Student: The target is a DNA-binding protein from Actinomycetes: MTGTPVSRSRQPLPEPVATPQTAPYWEMAAAGVLALRRCSSCSAAFHGAVDCCPECGSGATGWFAASGRARLYSYVIVHRGEGGFTERTPYAVAVVELEEGPRMLTGISGIEPTPESLVLDMPLQVAFEKRGGYALPVFAPAEGVQG

The starting design is a 70-residue minibinder: QKETLRARLDEEKGYVELNYRGKTFILPLNPLEPYIAEMDVDIINKETGEVLKARAIINRKTGTVEVIVQ

Structure prediction before any mutation:
Amino acid sequence: MTGTPVSRSRQPLPEPVATPQTAPYWEMAAAGVLALRRCSSCSAAFHGAVDCCPECGSGATGWFAASGRARLYSYVIVHRGEGGFTERTPYAVAVVELEEGPRMLTGISGIEPTPESLVLDMPLQVAFEKRGGYALPVFAPAEGVQG
Amino acid sequence: QKETLRARLDEEKGYVELNYRGKTFILPLNPLEPYIAEMDVDIINKETGEVLKARAIINRKTGTVEVIVQ
């Protein structure tokens, strides 16, 4: 190696940390499935590490396999970030609206992250990126979408 | 003199809404970034797709977000 093929700008990206409350989410992600929670009392679907249903307050909640389909709700393009993201710019940080209703924060893959390519409400499909010992859900343009 | 927008972090939403010249811009926050972060960003207007170029300063200790419009 003539130079420094690994520099601090090629630092690994941060990894999620599973908790007992979130373990099913990560187990399903490892199987290629995006998991959501559903309240058995009011049928609301939701995303997040919360103790009770955000709609009705019931503790009767469980996990289910989501479709993985979403639409782009909003995004930012990061041109200069921090930590392990420094060399991976530009990248998008997005809010997507899942078909089941919940919104979630995610990364965008499979498309150049520019205002020309990222159209609000564009259809997206979940994909999974290896991140250390985890499969991290990210979103890519849904197949069959043509500009 | 550059304009500075200020907002409070809402950990439950994971994003911040900013009002600039009567328009709403959405700033998603990556929870895996450092506790205090500075970023050069393009922020999108949810209604129109208008792009706001900015430097964002996020301080999770104080729960504050400052956005310096470029």

How does it sit?

Tutor: Every structure and binding effect here is computed, not measured. The binder's fourth strand pairs with a target strand, Asp42 making backbone hydrogen bonds with target Ile77, and Asp40 with target His79 and Arg80. Binder Pro28 rests on a hydrophobic patch that includes target Tyr75, Val76, Val93 and Val95, while binder Leu32 and Glu33 reach from a loop to target Pro14 and Phe85, respectively.

Student: The first trial makes L27V and D40L. Leu27 lies against target Val76, and Asp40 against target Arg80. Is the prediction better, worse or a tie?

Tutor: A tie, so the start remains the running best. Val27 only grazes Val76, while Leu40 keeps the backbone bonds, which presumably need no acidic side chain.

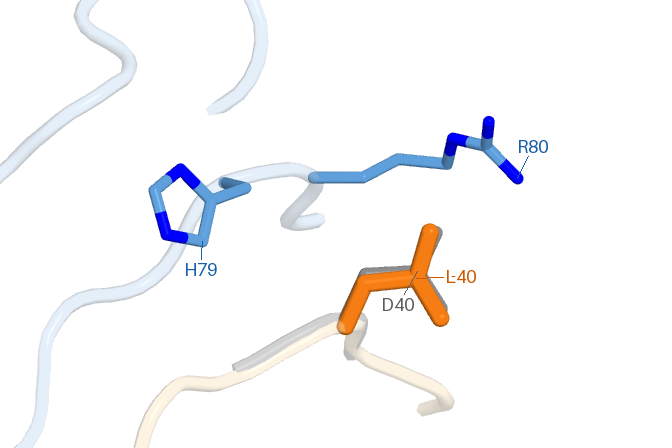
D40L beside target His79 and Arg80, with the old side chain gray, the new one orange and target residues blue. Throughout, dashed lines are the polar contacts of just the one model drawn; only those that persist from model to model count as bonds in the text.

Student: Next come D42V and I44W. Asp42 bonds with target Ile77 and His79, and Ile44 touches target Tyr75. Is this bad news for predicted binding?

Tutor: Yes, it's bad news. The pose shifts, Val42 loses those bonds, Trp44 meets target Leu120, and binder Asp40 lets go of target Arg80. Losing a polar group or adding bulk may upset the strand pairing.

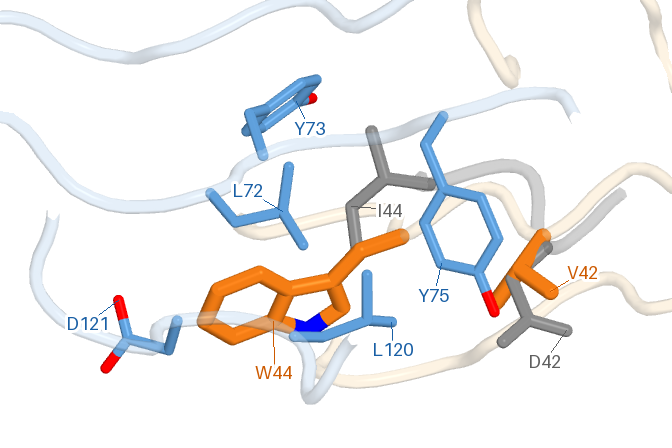
I44W and D42V near target Tyr75 and Leu120, with the old binder laid onto the new pose.

Student: Ile26 contacts target Ser74, and Val41 target Val78. True or false: I26E with V41L changes predicted binding very little.

Tutor: False; it deteriorates. Leu41 keeps Val78, but Glu26 only skims the target. An acid may be poorly suited there, though either mutation could be responsible.

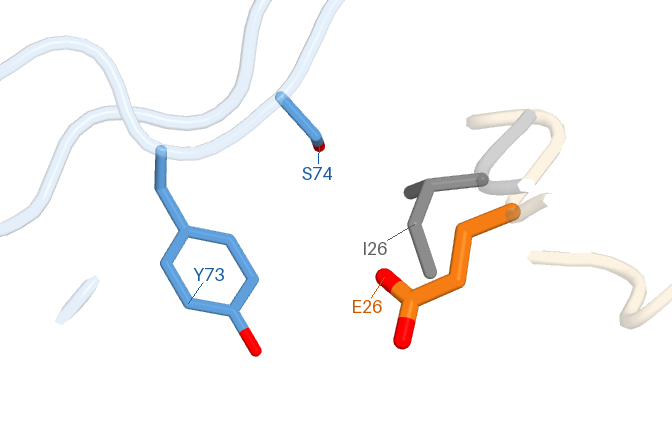
I26E near target Tyr73 and Ser74.

Student: Now Y35A and K46R, both in loops. Tyr35 has no steady contact, and Lys46 touches target Tyr73. How would you tag the prediction?

Tutor: Better, and this becomes the running best. Arg46 hydrogen-bonds to the Tyr73 backbone, reaches target Leu120 and forms a salt bridge with target Asp121, despite the like charge of target Arg71 nearby. Ala35 stays off the interface, but neither mutation can claim the credit alone.

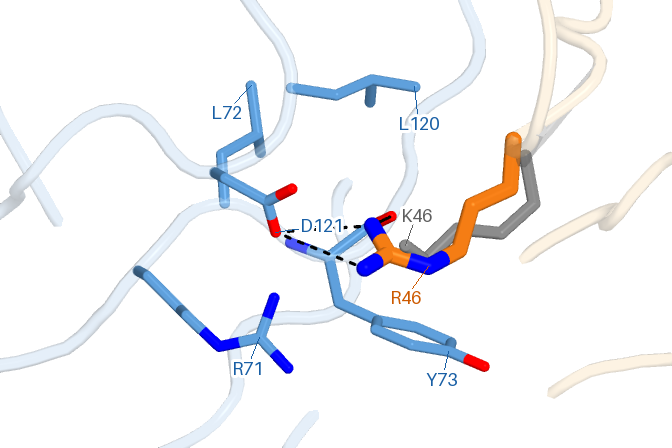
K46R among target Arg71, Tyr73, Leu120 and Asp121.

Student: Is L27A with R46N bad news? Leu27 now just brushes target Val76, and Arg46 has that salt bridge.

Tutor: Neither good nor bad, as predicted. Ala27 still brushes Val76, and Asn46 hydrogen-bonds to target Tyr73 and touches Ser74. The salt bridge seems dispensable.

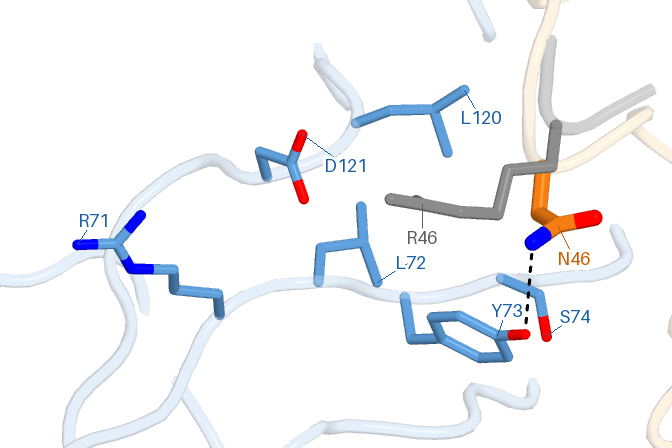
R46N near target Tyr73, Ser74 and Asp121.

Student: Glu33 touches target Phe85 and hydrogen-bonds to Tyr91, while Asn45 grazes target Leu120. True or false: E33W with N45A makes little difference.

Tutor: False; predicted binding improves, giving a new running best. Trp33 keeps both partners and adds target Val93. An indole plausibly suits this hydrophobic, aromatic surface while still offering a hydrogen bond. Ala45 only grazes Leu120, yet may contribute, and that target residue now meets binder Ile44 instead of Arg46.

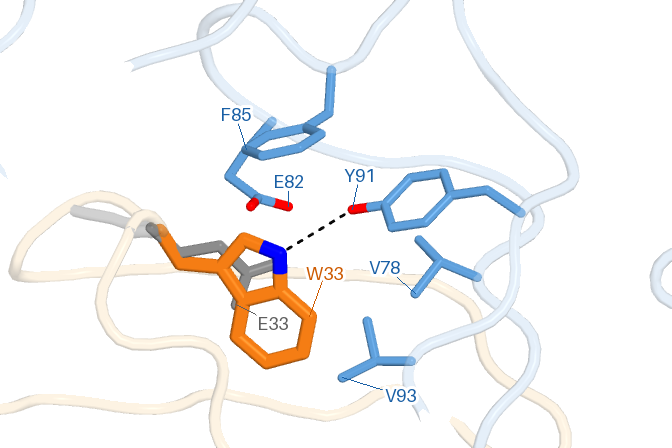
E33W beside target Phe85, Tyr91 and Val93.

Student: Take E12T and R46F. Glu12 has no steady partner, and Arg46 leans on target Tyr73. Better, worse or tie?

Tutor: A predicted tie. Thr12 stays free and Phe46 keeps Tyr73, which apparently accepts quite different neighbors.

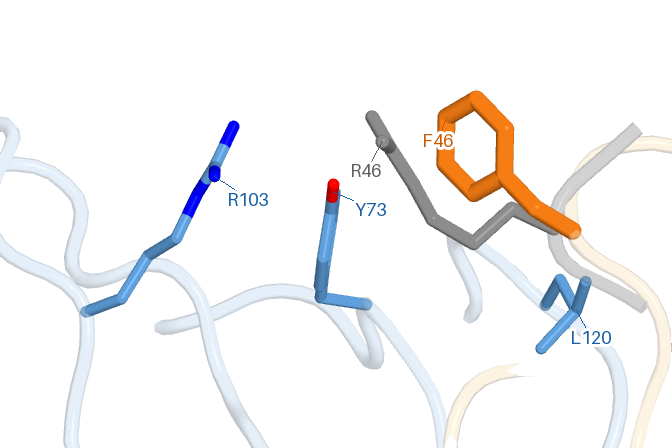
R46F beside target Tyr73.

Student: Glu11 makes no lasting contact, and Met39 rests on target Val78. Would E11H with M39I hurt?

Tutor: It is predicted neither to hurt nor to help. His11 finds no partner and Ile39 only skims Val78, so close packing there looks optional.

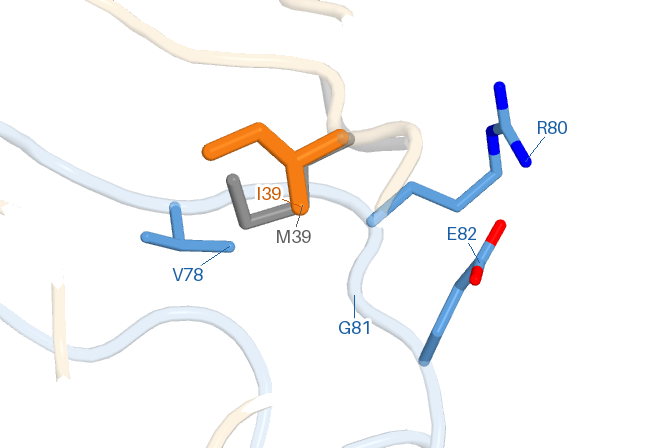
M39I near target Val78, Arg80 and Gly81.

Student: Next, E12R and N30D, where Glu12 is free and Asn30 now lightly touches target Phe85 and Val93. True or false: predicted binding hardly moves.

Tutor: True. Arg12 stays free, and Asp30 settles against Val93, perhaps too small a change to matter.

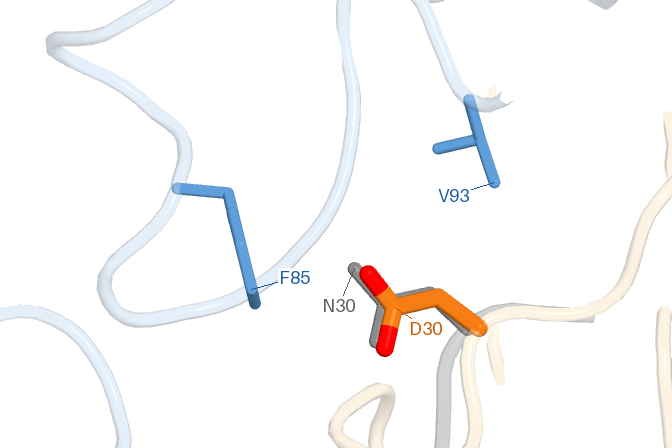
N30D near target Phe85 and Val93.

Student: What tag goes on L32Y with I44M? Leu32 contacts target Pro14 and Phe85, and Ile44 target Tyr75 and Leu120.

Tutor: Tie, by prediction. Tyr32 keeps only Pro14. Met44 retains its partners, adds target Ser74 and pairs its backbone with Tyr75, but binder Ile43 leaves target Val76. Gains and losses may cancel.

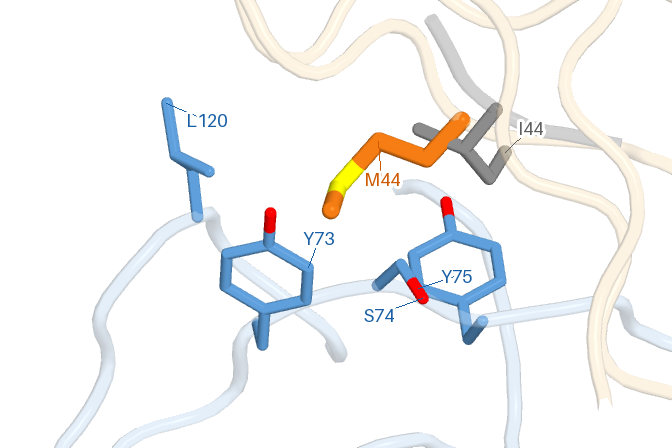
I44M among target Ser74, Tyr75 and Leu120.

Student: Is it bad news to make E11K and M39H, changing the free Glu11 and the methionine on target Val78?

Tutor: No, the prediction is neutral. Lys11 has no steady contact, and His39 turns to target Gly81. Binder Trp33 picks up Val78, possibly compensating.

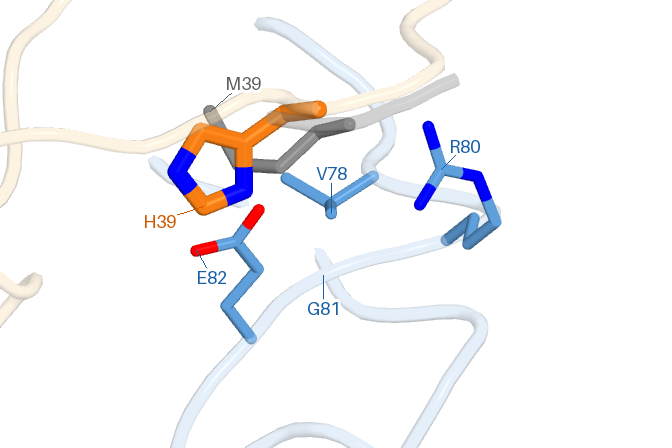
M39H near target Val78 and Gly81.

Student: Asp42 bonds with target Ile77 and His79, and Gly49 is just within reach of target Leu120. True or false: D42S with G49Y changes little.

Tutor: True, as modelled. Tyr49 lies against Leu120, and Ser42 preserves both bonds. Since valine lost them, a small polar side chain may be what matters, although both came with second mutations.

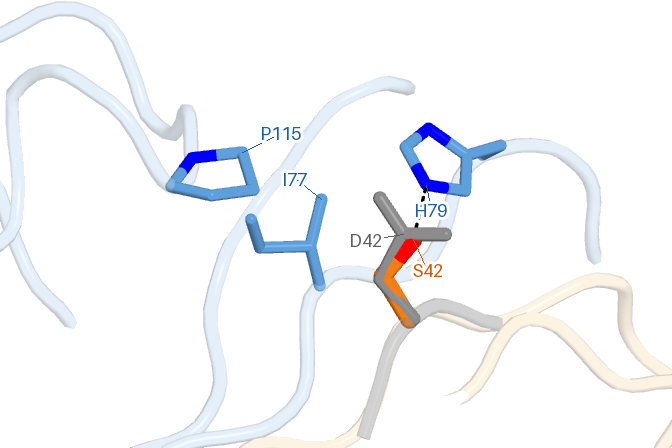
D42S beside target Ile77 and His79.

Student: Tag E11H with L32F. Glu11 is unengaged, and Leu32 meets target Pro14 and Phe85.

Tutor: The prediction is a tie. His11 stays unengaged, while Phe32 extends to target Glu15 and Pro16. Wider coverage of that loop seems to add little.

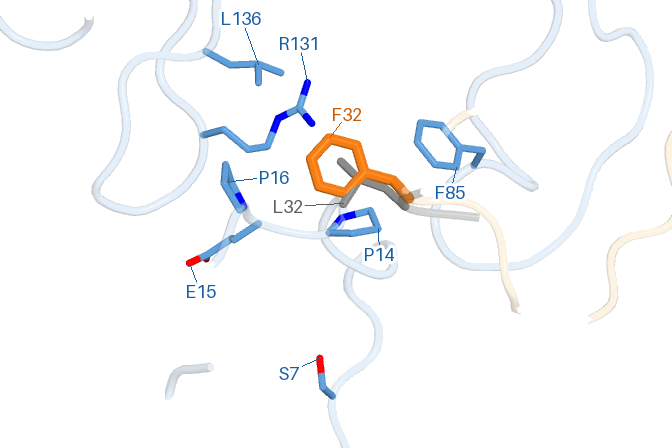
L32F among target Pro14, Glu15, Pro16 and Phe85.

Student: Does pairing E12R with M39I do harm? Again Glu12 is free and Met39 touches target Val78.

Tutor: Neither harm nor good is predicted. Arg12 has no partner and Ile39 loosens on Val78. Binder Tyr15 loses its hydrogen bond to target Arg103, so that bond appears expendable.

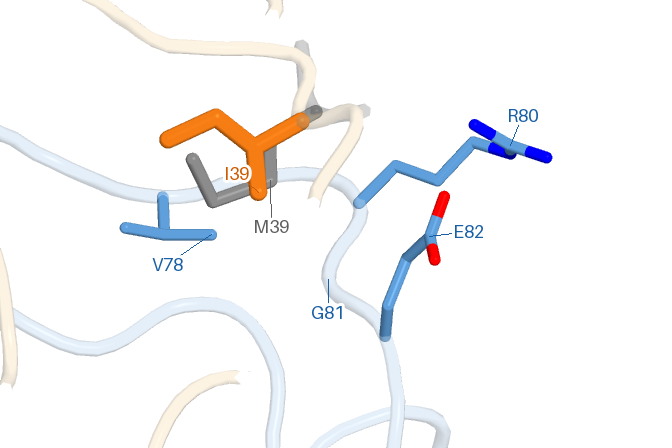
M39I near target Val78, Arg80 and Gly81.

Student: Now P28K and E38P. Pro28 sits on target Tyr75, Val76, Val93, Val95 and Leu105, and Glu38 skims target Arg80 through Glu82. True or false: the effect is minimal.

Tutor: False; predicted binding deteriorates sharply. Lys28 keeps only Val95 and Leu105, and binder Tyr15 and Ile26 lose their contacts. A long, charged side chain probably fits this hydrophobic patch badly. Pro38 touches Glu82, but proline lacks a backbone NH and could also disturb its strand.

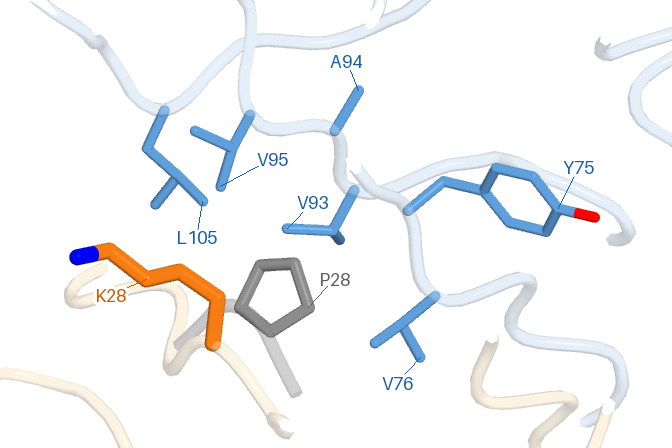
P28K over target Tyr75, Val76, Val93, Val95 and Leu105.

Student: Leu29 grazes target Leu105, and Ala37 target Glu82. Is L29M with A37L better, worse or tied?

Tutor: Tied in the prediction. Both contacts stay faint, suggesting that these positions are peripheral.

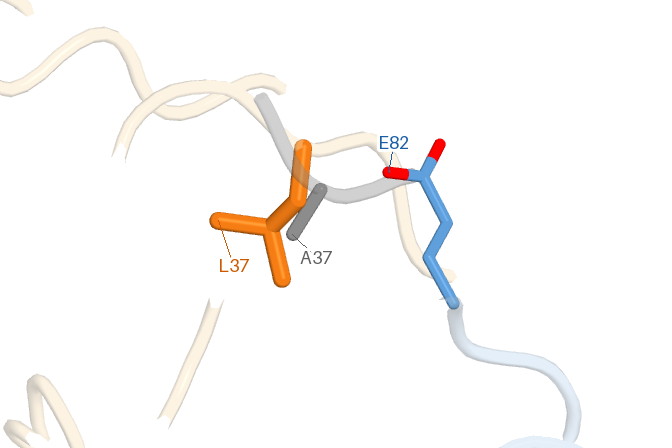
A37L near target Glu82.

Student: Is I26T with L32E bad news? Ile26 touches target Ser74, and Leu32 target Pro14 and Phe85.

Tutor: No, nor good news, computationally. Thr26 loosens on Ser74, while Glu32 keeps both partners and forms a salt bridge with target Arg131. The site may be exposed enough to tolerate charge without rewarding it.

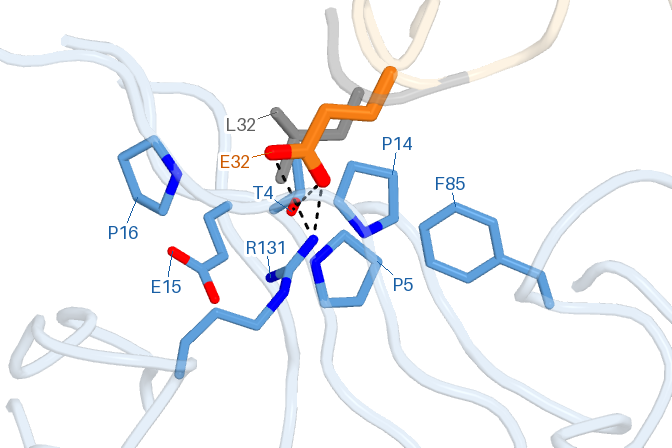
L32E near target Pro14, Phe85 and Arg131.

Student: Glu12 is free, and Arg55 lies near the like-charged target Arg80. True or false: E12Q with R55Q leaves predicted binding much the same.

Tutor: True. Gln12 touches target Val50, and Gln55 removes the like-charge pairing, so any repulsion is probably mild.

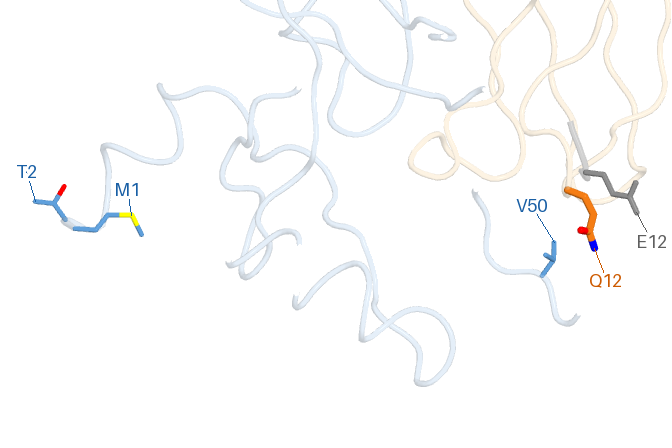
E12Q near target Val50.

Student: How do you tag I26R with V41W? Ile26 rests on target Ser74, and Val41 on target Val78.

Tutor: As a predicted tie. Arg26 hydrogen-bonds to target Tyr73 and Ser74 but approaches the positive Arg103. Trp41 spans target Val76 and Val78, while binder Ile43 loses Val76. Position 41 seems to have room, which casts more suspicion on Glu26 in the earlier setback.

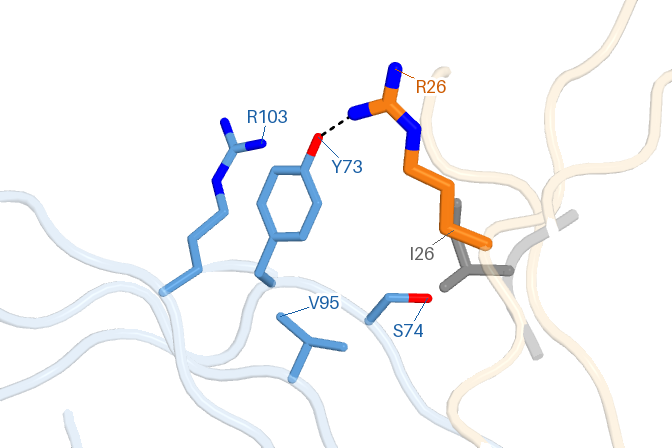
I26R near target Tyr73, Ser74 and Arg103.

Student: Which design is best overall?

Tutor: The one carrying E33W, Y35A, N45A and K46R, predicted to bind far better than the start, with a confidently modelled interface: QKETLRARLDEEKGYVELNYRGKTFILPLNPLWPAIAEMDVDIIARETGEVLKARAIINRKTGTVEVIVQ

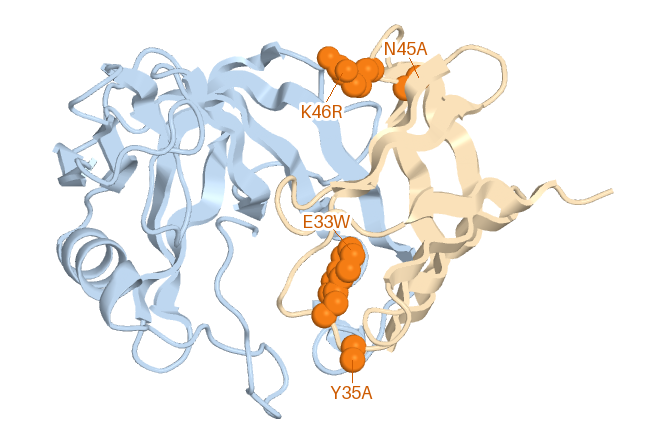
The whole final complex, target pale blue and binder pale orange, with side chains that differ from the start as orange spheres.

Student: So what does this target want from a binder?

Tutor: The predictions favor backbone pairing from binder positions 40 and 42 to target Ile77, His79 and Arg80, with a small polar residue such as aspartate or serine at 42. Hydrophobic side chains at 41 and 43 cover target Val78 and Val76, and isoleucine or methionine at 44 covers Tyr75. They also favor compact, nonpolar proline at 28 on the hydrophobic patch, and tryptophan at 33 against target Phe85, Tyr91 and Val93. Binder position 46 stays on target Tyr73 with varied side chains, and positions 11, 12, 27, 32 and 39 are forgiving.

The combinations to avoid are lysine at 28 with proline at 38, above all, then valine at 42 with tryptophan at 44, and glutamate at 26 with leucine at 41. Because the mutations come in pairs, each single-residue preference remains an inference.